Designing a nanobody against a glutaredoxin from Methanomicrobiales

The target is a glutaredoxin from Methanomicrobiales, an order of methane-producing archaea; the sequence may be one domain of a longer protein. Glutaredoxins are small proteins that use cysteine chemistry to manage disulfide bonds in the cell.

Target sequence: MSDSKNIIVYSLEVCPNCEILKSYLQKKEIMYTERSLDDPEALTDLRMNGIFVMEAPVLQIDEEYLTSKEIFAHGEVQNSVEELCKR

The binder is a nanobody, a single antibody domain that contacts its target mainly through three loops, CDR1, CDR2 and CDR3. Residues are numbered straight along each chain, not by an antibody scheme.

Starting nanobody: QVQLQESGGGLVQAGGSLRLSCAVSGSTSSIIFLDWYRQAPGKQRELVASLHSGGRANYADSVKGRFTITRDNAKNTVYLQMNSLKPEDTAVYYCHADARNPYLPYAFEEYWGQGTQVTVSS

Modelled complex:
Amino acid sequence: MSDSKNIIVYSLEVCPNCEILKSYLQKKEIMYTERSLDDPEALTDLRMNGIFVMEAPVLQIDEEYLTSKEIFAHGEVQNSVEELCKR
Amino acid sequence: QVQLQESGGGLVQAGGSLRLSCAVSGSTSSIIFLDWYRQAPGKQRELVASLHSGGRANYADSVKGRFTITRDNAKNTVYLQMNSLKPEDTAVYYCHADARNPYLPYAFEEYWGQGTQVTVSS
């Protein structure tokens, strides 16, 4: 039995890549919670962990963070994201 | 565009106090956070204090209870009051702003001041 990872999508309401990521995770049956980058607590938490947000989304997998540049290649979610979420 | 200019740095004895100022100008309505960072020689830059536009402040553990970030809206100035200073507080202190990108609603911009040196002698 694989342990459940703490997966958090940091998103904004008007954000095409956020919708692509959430749809990807839903299709892969990966459970996640969502935090809004309009919430000052969410931005503060990211900044206190050394993450400056250049653009939404940011994906947190336990203690690791992926920026939009690390999540996407050529407009699509990179294949490694599923592996990281399920490891 | 946001411009940030720090002042108030200098030499102070351990146990002393110092107040840093950051003059904020330009397109300030997009600012989400105004912050102080510091960088000691050979160290990575670290967040010291953060002030959300709604007024909430957060602090690094190493400075809690000793440092206070405040804002004077009339002067468009952010302050860092530093009390009970220690030699390990010696660093260049930078004013910083996080702002929403005006053209891409899902993107953010950051702005940096040039820094002000704080030296705490024993």

The site on the target combines a helical stretch with neighboring loops. The helical part runs from P40 to M48 and offers greasy L43 and M48, acidic E41 and D45, and basic R47. P16 also sits in a helix. The loops supply L12, V14 and C15 on one side, L37 and D38 just before P40, and the stretch from F52 to A56. It is a mostly greasy surface with charges of both signs around it.

Nothing here was measured: the structures are computed, and each effect comes from comparing how a structure prediction model rates the interface before and after a change. Each mutant is compared with the template, meaning the best design so far.

1. Bottom line on A107->S: predicted poorer binding. A107 is in CDR3 of the binder, where its small side chain only grazes target residues M54 and E55. S107 grazes the same two, so the new hydroxyl finds no partner. Elsewhere, the binder's E110 no longer packs against target F52. That loss may contribute, but the contacts give no firm explanation. The template keeps A107.

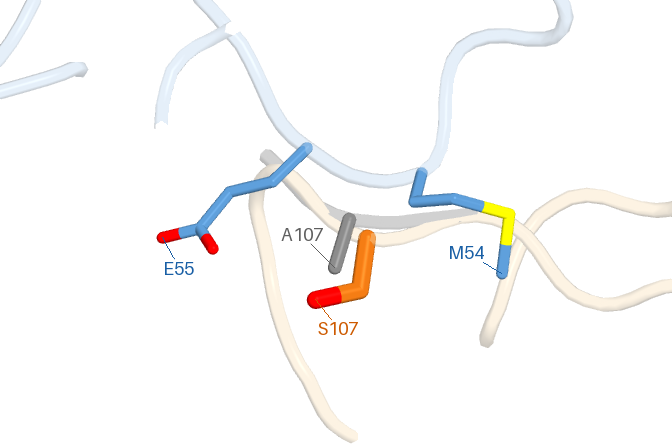
Close-up of A107->S near target residues M54 and E55, with the old side chain in gray, the new one in orange and the target in blue. Dashes in these pictures mark polar contacts in a single prediction; the discussion ignores those that don't recur across predictions.

2. With F33->E introduced, the predicted affinity of the binder for the target falls sharply. F33, in CDR1, lies against P40, L43 and R47 of the target helix. The model cannot place E33 with confidence, so its contacts can't be read. A likely reason for the drop is that a charged side chain is a poor replacement for an aromatic ring beside P40 and L43. The template keeps F33.

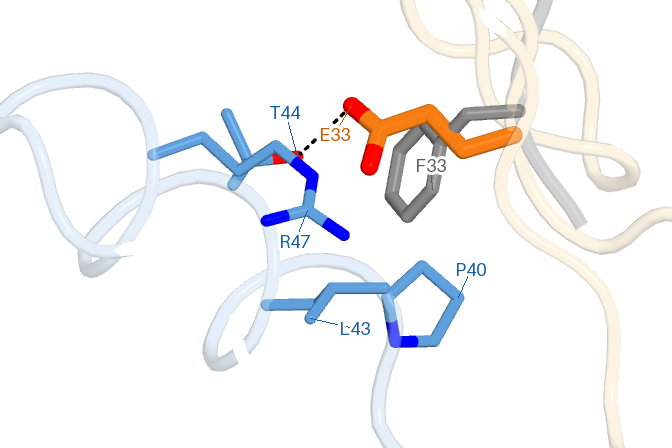
Close-up of F33->E with target residues P40, L43, T44 and R47.

3. Here R56->L is examined. Binding to the target is predicted to be essentially unaffected by it. R56, in CDR2, packs against target E41 and forms a salt bridge with it, pairing positive with negative charge. L56 has no steady contact with the target, although the binder's Y37 now packs on F52. The exchange suggests that this salt bridge adds little in this template, perhaps because Y37 makes up for it. With no gain, R56 stays.

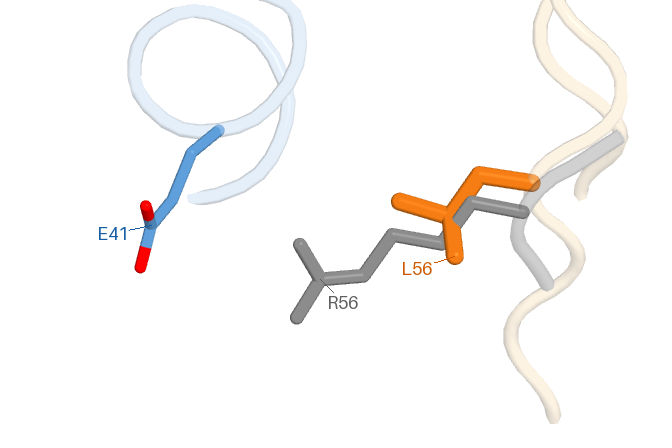
Close-up of R56->L with target residue E41.

4. The R100->N substitution is predicted to reduce affinity for the target, and by a wide margin. R100 sits in CDR3, where it packs on L12 and forms a salt bridge with D38 of the target. N100 has no confidently modeled position. Asparagine is shorter and uncharged, so it cannot replace the salt bridge, which probably accounts for much of the loss. The template keeps R100.

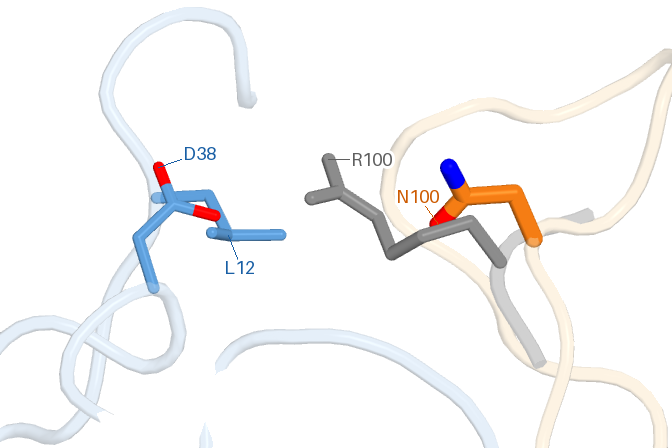
Close-up of R100->N with target residues L12 and D38.

5. Bottom line on Y106->H: predicted poorer binding. Y106 is a CDR3 residue whose ring lies on C15 and P16 of the target, while its backbone hydrogen-bonds with the backbone of A56. H106 keeps the backbone bond and the contact with C15 but loses P16. Histidine's ring is smaller and more polar, which plausibly makes it a weaker partner for this patch. Y106 remains in the template.

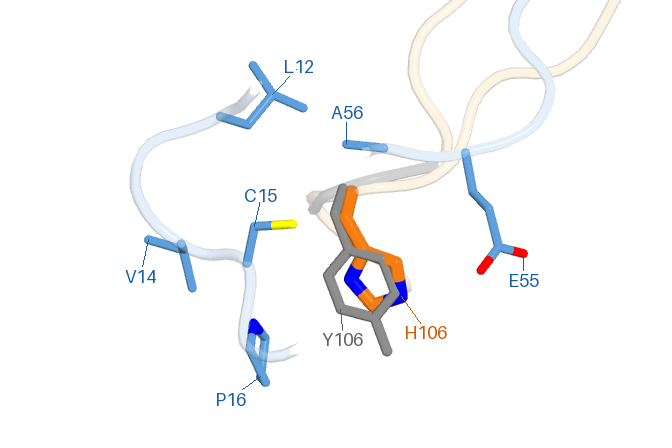
Close-up of Y106->H with target residues L12, V14, C15, P16, E55 and A56.

6. With Y106->W introduced, the predicted affinity of the binder for the target rises. This is the same CDR3 position, now tried with a larger aromatic. W106 keeps everything Y106 had: packing on C15 and P16, and the backbone bond with A56. The list of contacts is therefore unchanged, and the gain may come from tryptophan's broader ring surface covering the same patch. The template now carries W106.

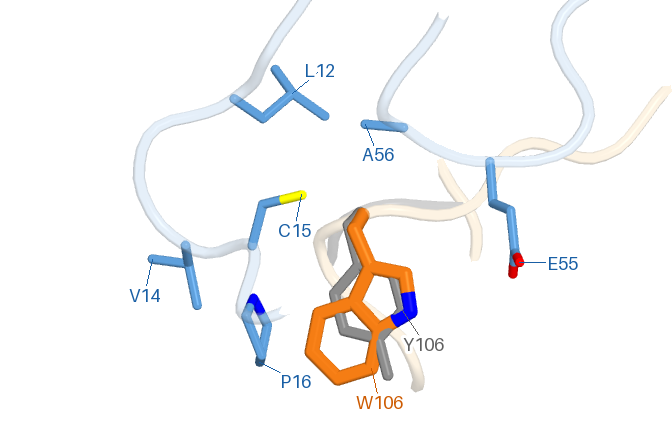
Close-up of Y106->W with target residues L12, V14, C15, P16, E55 and A56.

7. Here I32->K is examined. Binding to the target is predicted to be diminished by it. I32, in CDR1, rests its greasy side chain on target L43. K32 loses that contact and settles on nothing steady, although neighboring F33 of the binder picks up T44. A charged side chain without a partner is a plausible cost when it replaces a greasy contact. The template keeps I32.

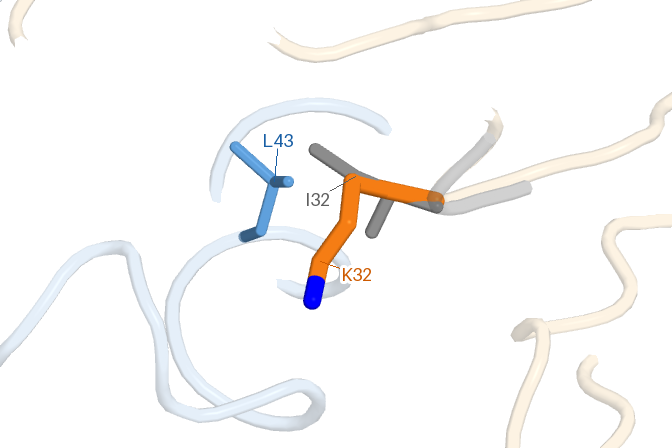
Close-up of I32->K with target residue L43.

8. The D98->L substitution is predicted to enhance affinity for the target. D98, in CDR3, forms a salt bridge with target R47. L98 gives that up and packs on L43 instead. Around it, the binder's F108 also reaches L43 and E110 packs on M54, while R100 loses its packing on L12. R47 still has a salt bridge with the binder's D35, so a second acid may have been worth less here than a greasy side chain against L43. L98 joins the template.

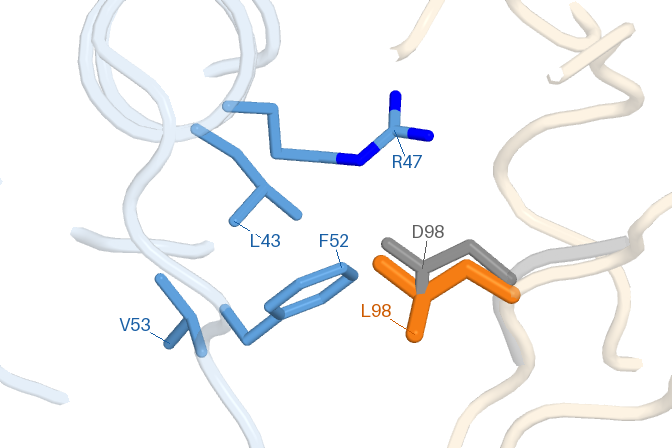
Close-up of D98->L with target residues L43, R47, F52 and V53.

9. Bottom line on S50->N: predicted poorer binding. S50, in CDR2, hydrogen-bonds to target R47. N50 is also polar, yet it loses that bond and only brushes T44, R47 and M48. The larger side chain may not fit where the small serine did. The template keeps S50.

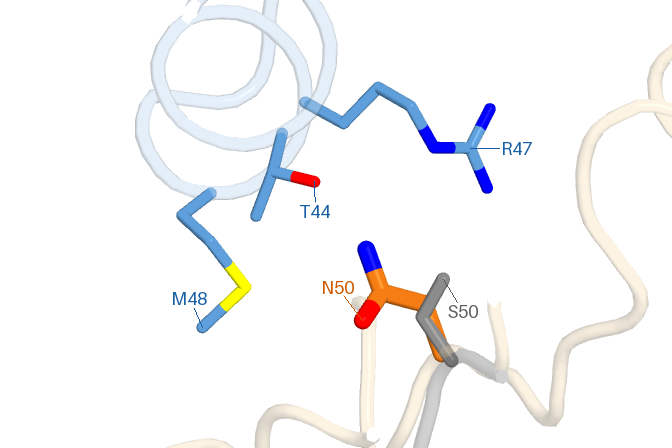
Close-up of S50->N with target residues T44, R47 and M48.

10. With W106->Y introduced, the predicted affinity of the binder for the target falls. This undoes the earlier change at 106, now with L98 in place. Y106 makes the same listed contacts as W106: C15, P16 and the backbone bond with A56. The contacts again don't separate the two, but the preference for tryptophan holds in both templates, in line with its larger aromatic surface. W106 stays.

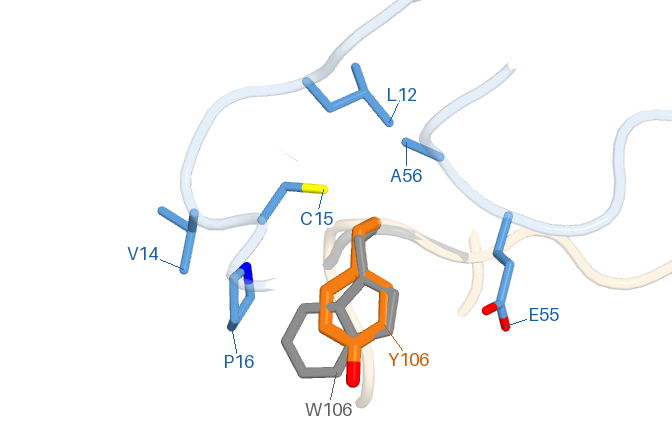
Close-up of W106->Y with target residues L12, V14, C15, P16, E55 and A56.

11. Here D35->L is examined. Binding to the target is predicted to be greatly diminished by it. D35, in CDR1, forms the salt bridge with target R47. L35 has no steady contact with the target. The binder's Y37 and H96 now hydrogen-bond to R47, but S50 loses its own bond to R47, F33 no longer packs on it, and F108 leaves L43. Removing the negative charge that faces R47 is the likely root of the loss, and the new hydrogen bonds don't appear to compensate. The template keeps D35.

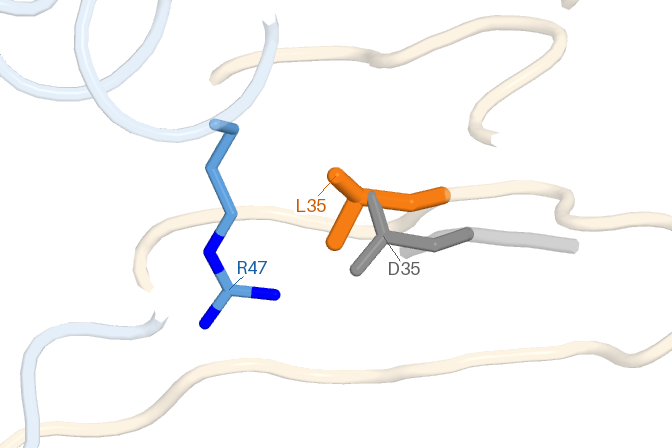
Close-up of D35->L with target residue R47.

12. The L98->N substitution is predicted to reduce affinity for the target. L98 packs on target L43, whereas N98 merely skims R47. The binder's F108 also loses L43, and N58 loses T44. Asparagine is polar and offers little to a greasy neighbor such as L43, which fits the result. L98 stays in the template.

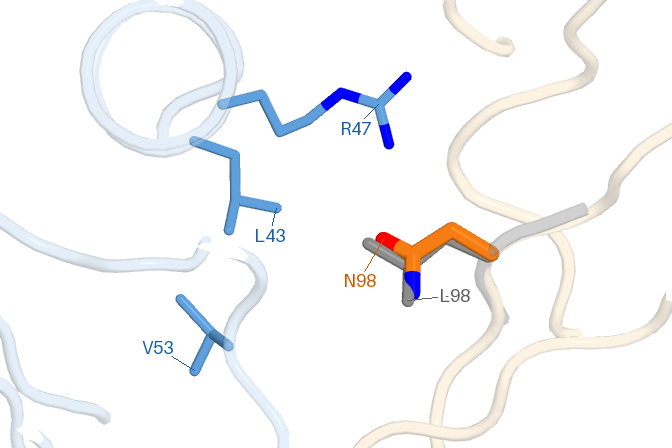
Close-up of L98->N with target residues L43, R47 and V53.

13. Bottom line on H52->I: binding predicted to be about the same. H52, in CDR2, packs on target P40, and I52 does too. Nearby, R100 regains L12, while L47 of the binder lets go of R47 and M48 and N58 lets go of T44. With the main contact at 52 preserved, these shifts may simply balance out. The template keeps H52.

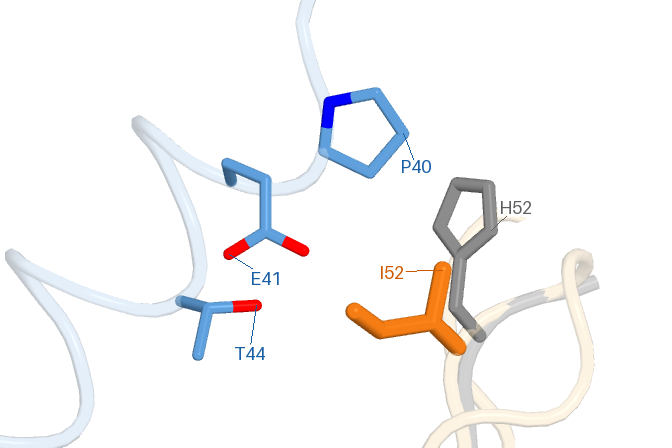
Close-up of H52->I with target residues P40, E41 and T44.

14. With F33->V introduced, the predicted affinity of the binder for the target falls. In the current template, F33 packs on L43 and R47. V33 is greasy as well, but it only lightly touches those two residues, and the binder's F108 loses L43. Valine is smaller and has no ring, so it probably leaves part of this surface uncovered. F33 stays.

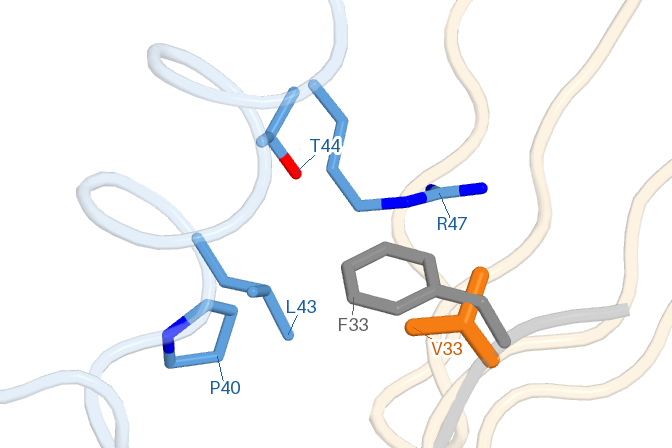
Close-up of F33->V with target residues P40, L43, T44 and R47.

15. Here H52->N is examined. Binding to the target is predicted to be enhanced by it. N52 keeps the packing on P40 and adds hydrogen bonds to target E41 and T44. Other binder residues shift too: I32 reaches P40, L47 moves from R47 and M48 to F52, R56 packs on T44, and N58 loses T44. The isoleucine mutant showed the same losses at L47 and N58 without any gain, so the new hydrogen bonds are a reasonable explanation for the improvement. The template now carries N52.

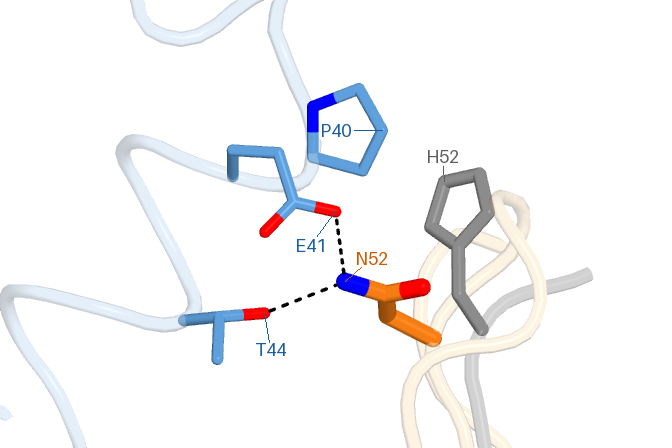
Close-up of H52->N with target residues P40, E41 and T44.

16. The G54->L substitution is predicted to be roughly neutral with respect to affinity for the target. G54, in CDR2, has no side chain to offer and barely meets P40. L54 packs on both P40 and E41, yet the prediction hardly moves. The contacts alone don't explain why the added packing brings no benefit. The template keeps G54.

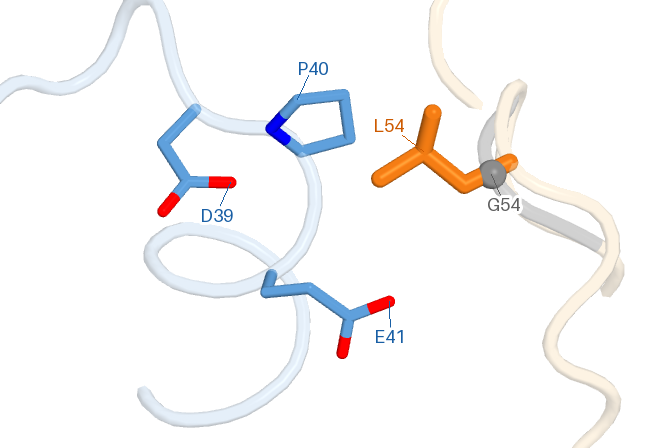
Close-up of G54->L with target residues D39, P40 and E41.

17. Bottom line on I32->K: predicted improved binding. This substitution was tried before, in a template that still had D98 and H52. Here I32 packs on P40 and L43. K32 keeps L43, gives up P40, and gains D38, with a salt bridge, packing and a hydrogen bond to its backbone. The binder's N52 also gains a hydrogen bond to the backbone of P40. This time the lysine's charge has an acidic partner, which likely explains the change of fortune. Whether L98, N52 or both make that possible can't be told from these mutants. K32 enters the template.

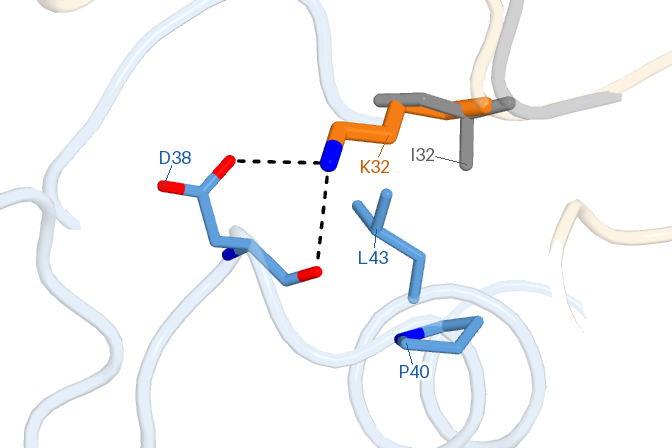
Close-up of I32->K with target residues D38, P40 and L43.

The last template is the best design overall, and it is predicted to bind far better than the starting nanobody. It carries four substitutions: I32->K, H52->N, D98->L and Y106->W. The model is confident in this interface, but whether the design binds in reality is unknown.

Final nanobody: QVQLQESGGGLVQAGGSLRLSCAVSGSTSSIKFLDWYRQAPGKQRELVASLNSGGRANYADSVKGRFTITRDNAKNTVYLQMNSLKPEDTAVYYCHALARNPYLPWAFEEYWGQGTQVTVSS

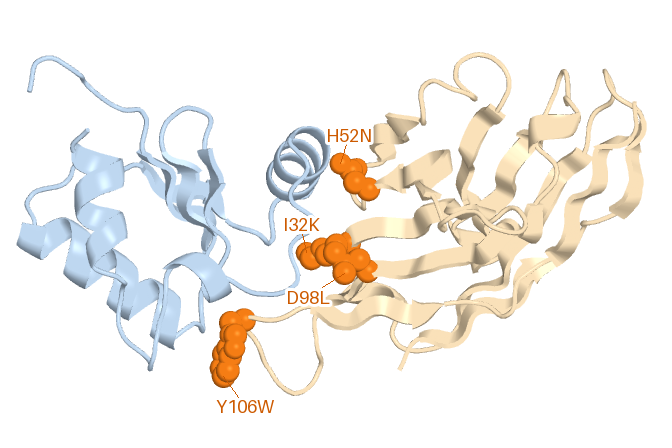
The whole complex, with the target in pale blue, the binder in pale orange, and the side chains at 32, 52, 98 and 106 as orange spheres.

What does this target want from a binder? The predictions favor a few firm anchors. Position 33 calls for a large aromatic against L43 and R47: valine is too slight, and glutamate costs far more. Position 35 needs an acid for R47, since leucine there is strongly disfavored. Position 100 needs arginine, which pairs with D38 and packs on L12; asparagine is a poor stand-in.

Position 106 favors a broad aromatic over C15 and P16. Tryptophan comes out ahead of tyrosine in both comparisons, and histidine falls behind tyrosine. All of them keep the backbone bond with A56, so the side chain appears to make the difference.

Position 98 favors a greasy side chain, with leucine ahead of both aspartate and asparagine. In the final complex it packs on M54 rather than L43, so its exact partner is less settled than its greasy character. Position 52 favors asparagine, which can hydrogen-bond around P40, E41 and T44, while isoleucine does no better than histidine. Position 50 favors a small serine that bonds to R47.

Position 32 depends on its surroundings. Lysine is favored when it reaches D38 and disfavored when it reaches nothing, so it is worth retesting when nearby residues change.

Some positions look more forgiving. Leucine at 56 or 54 makes little difference, though each was tried in only one template, and in the final complex R56 pairs with both E41 and D45. Position 107 seems best left as a small alanine. F108, which spans L12, L37, L43, V53 and M54, looks important from its contacts but was never varied.

Above all, the predictions advise against placing a charge where it has no partner, removing the charges that face R47 and D38, or trading broad aromatic rings for smaller side chains. They also caution against counting contacts alone: leucine at 54 adds packing for no gain, while tryptophan at 106 improves the prediction without adding a single new partner.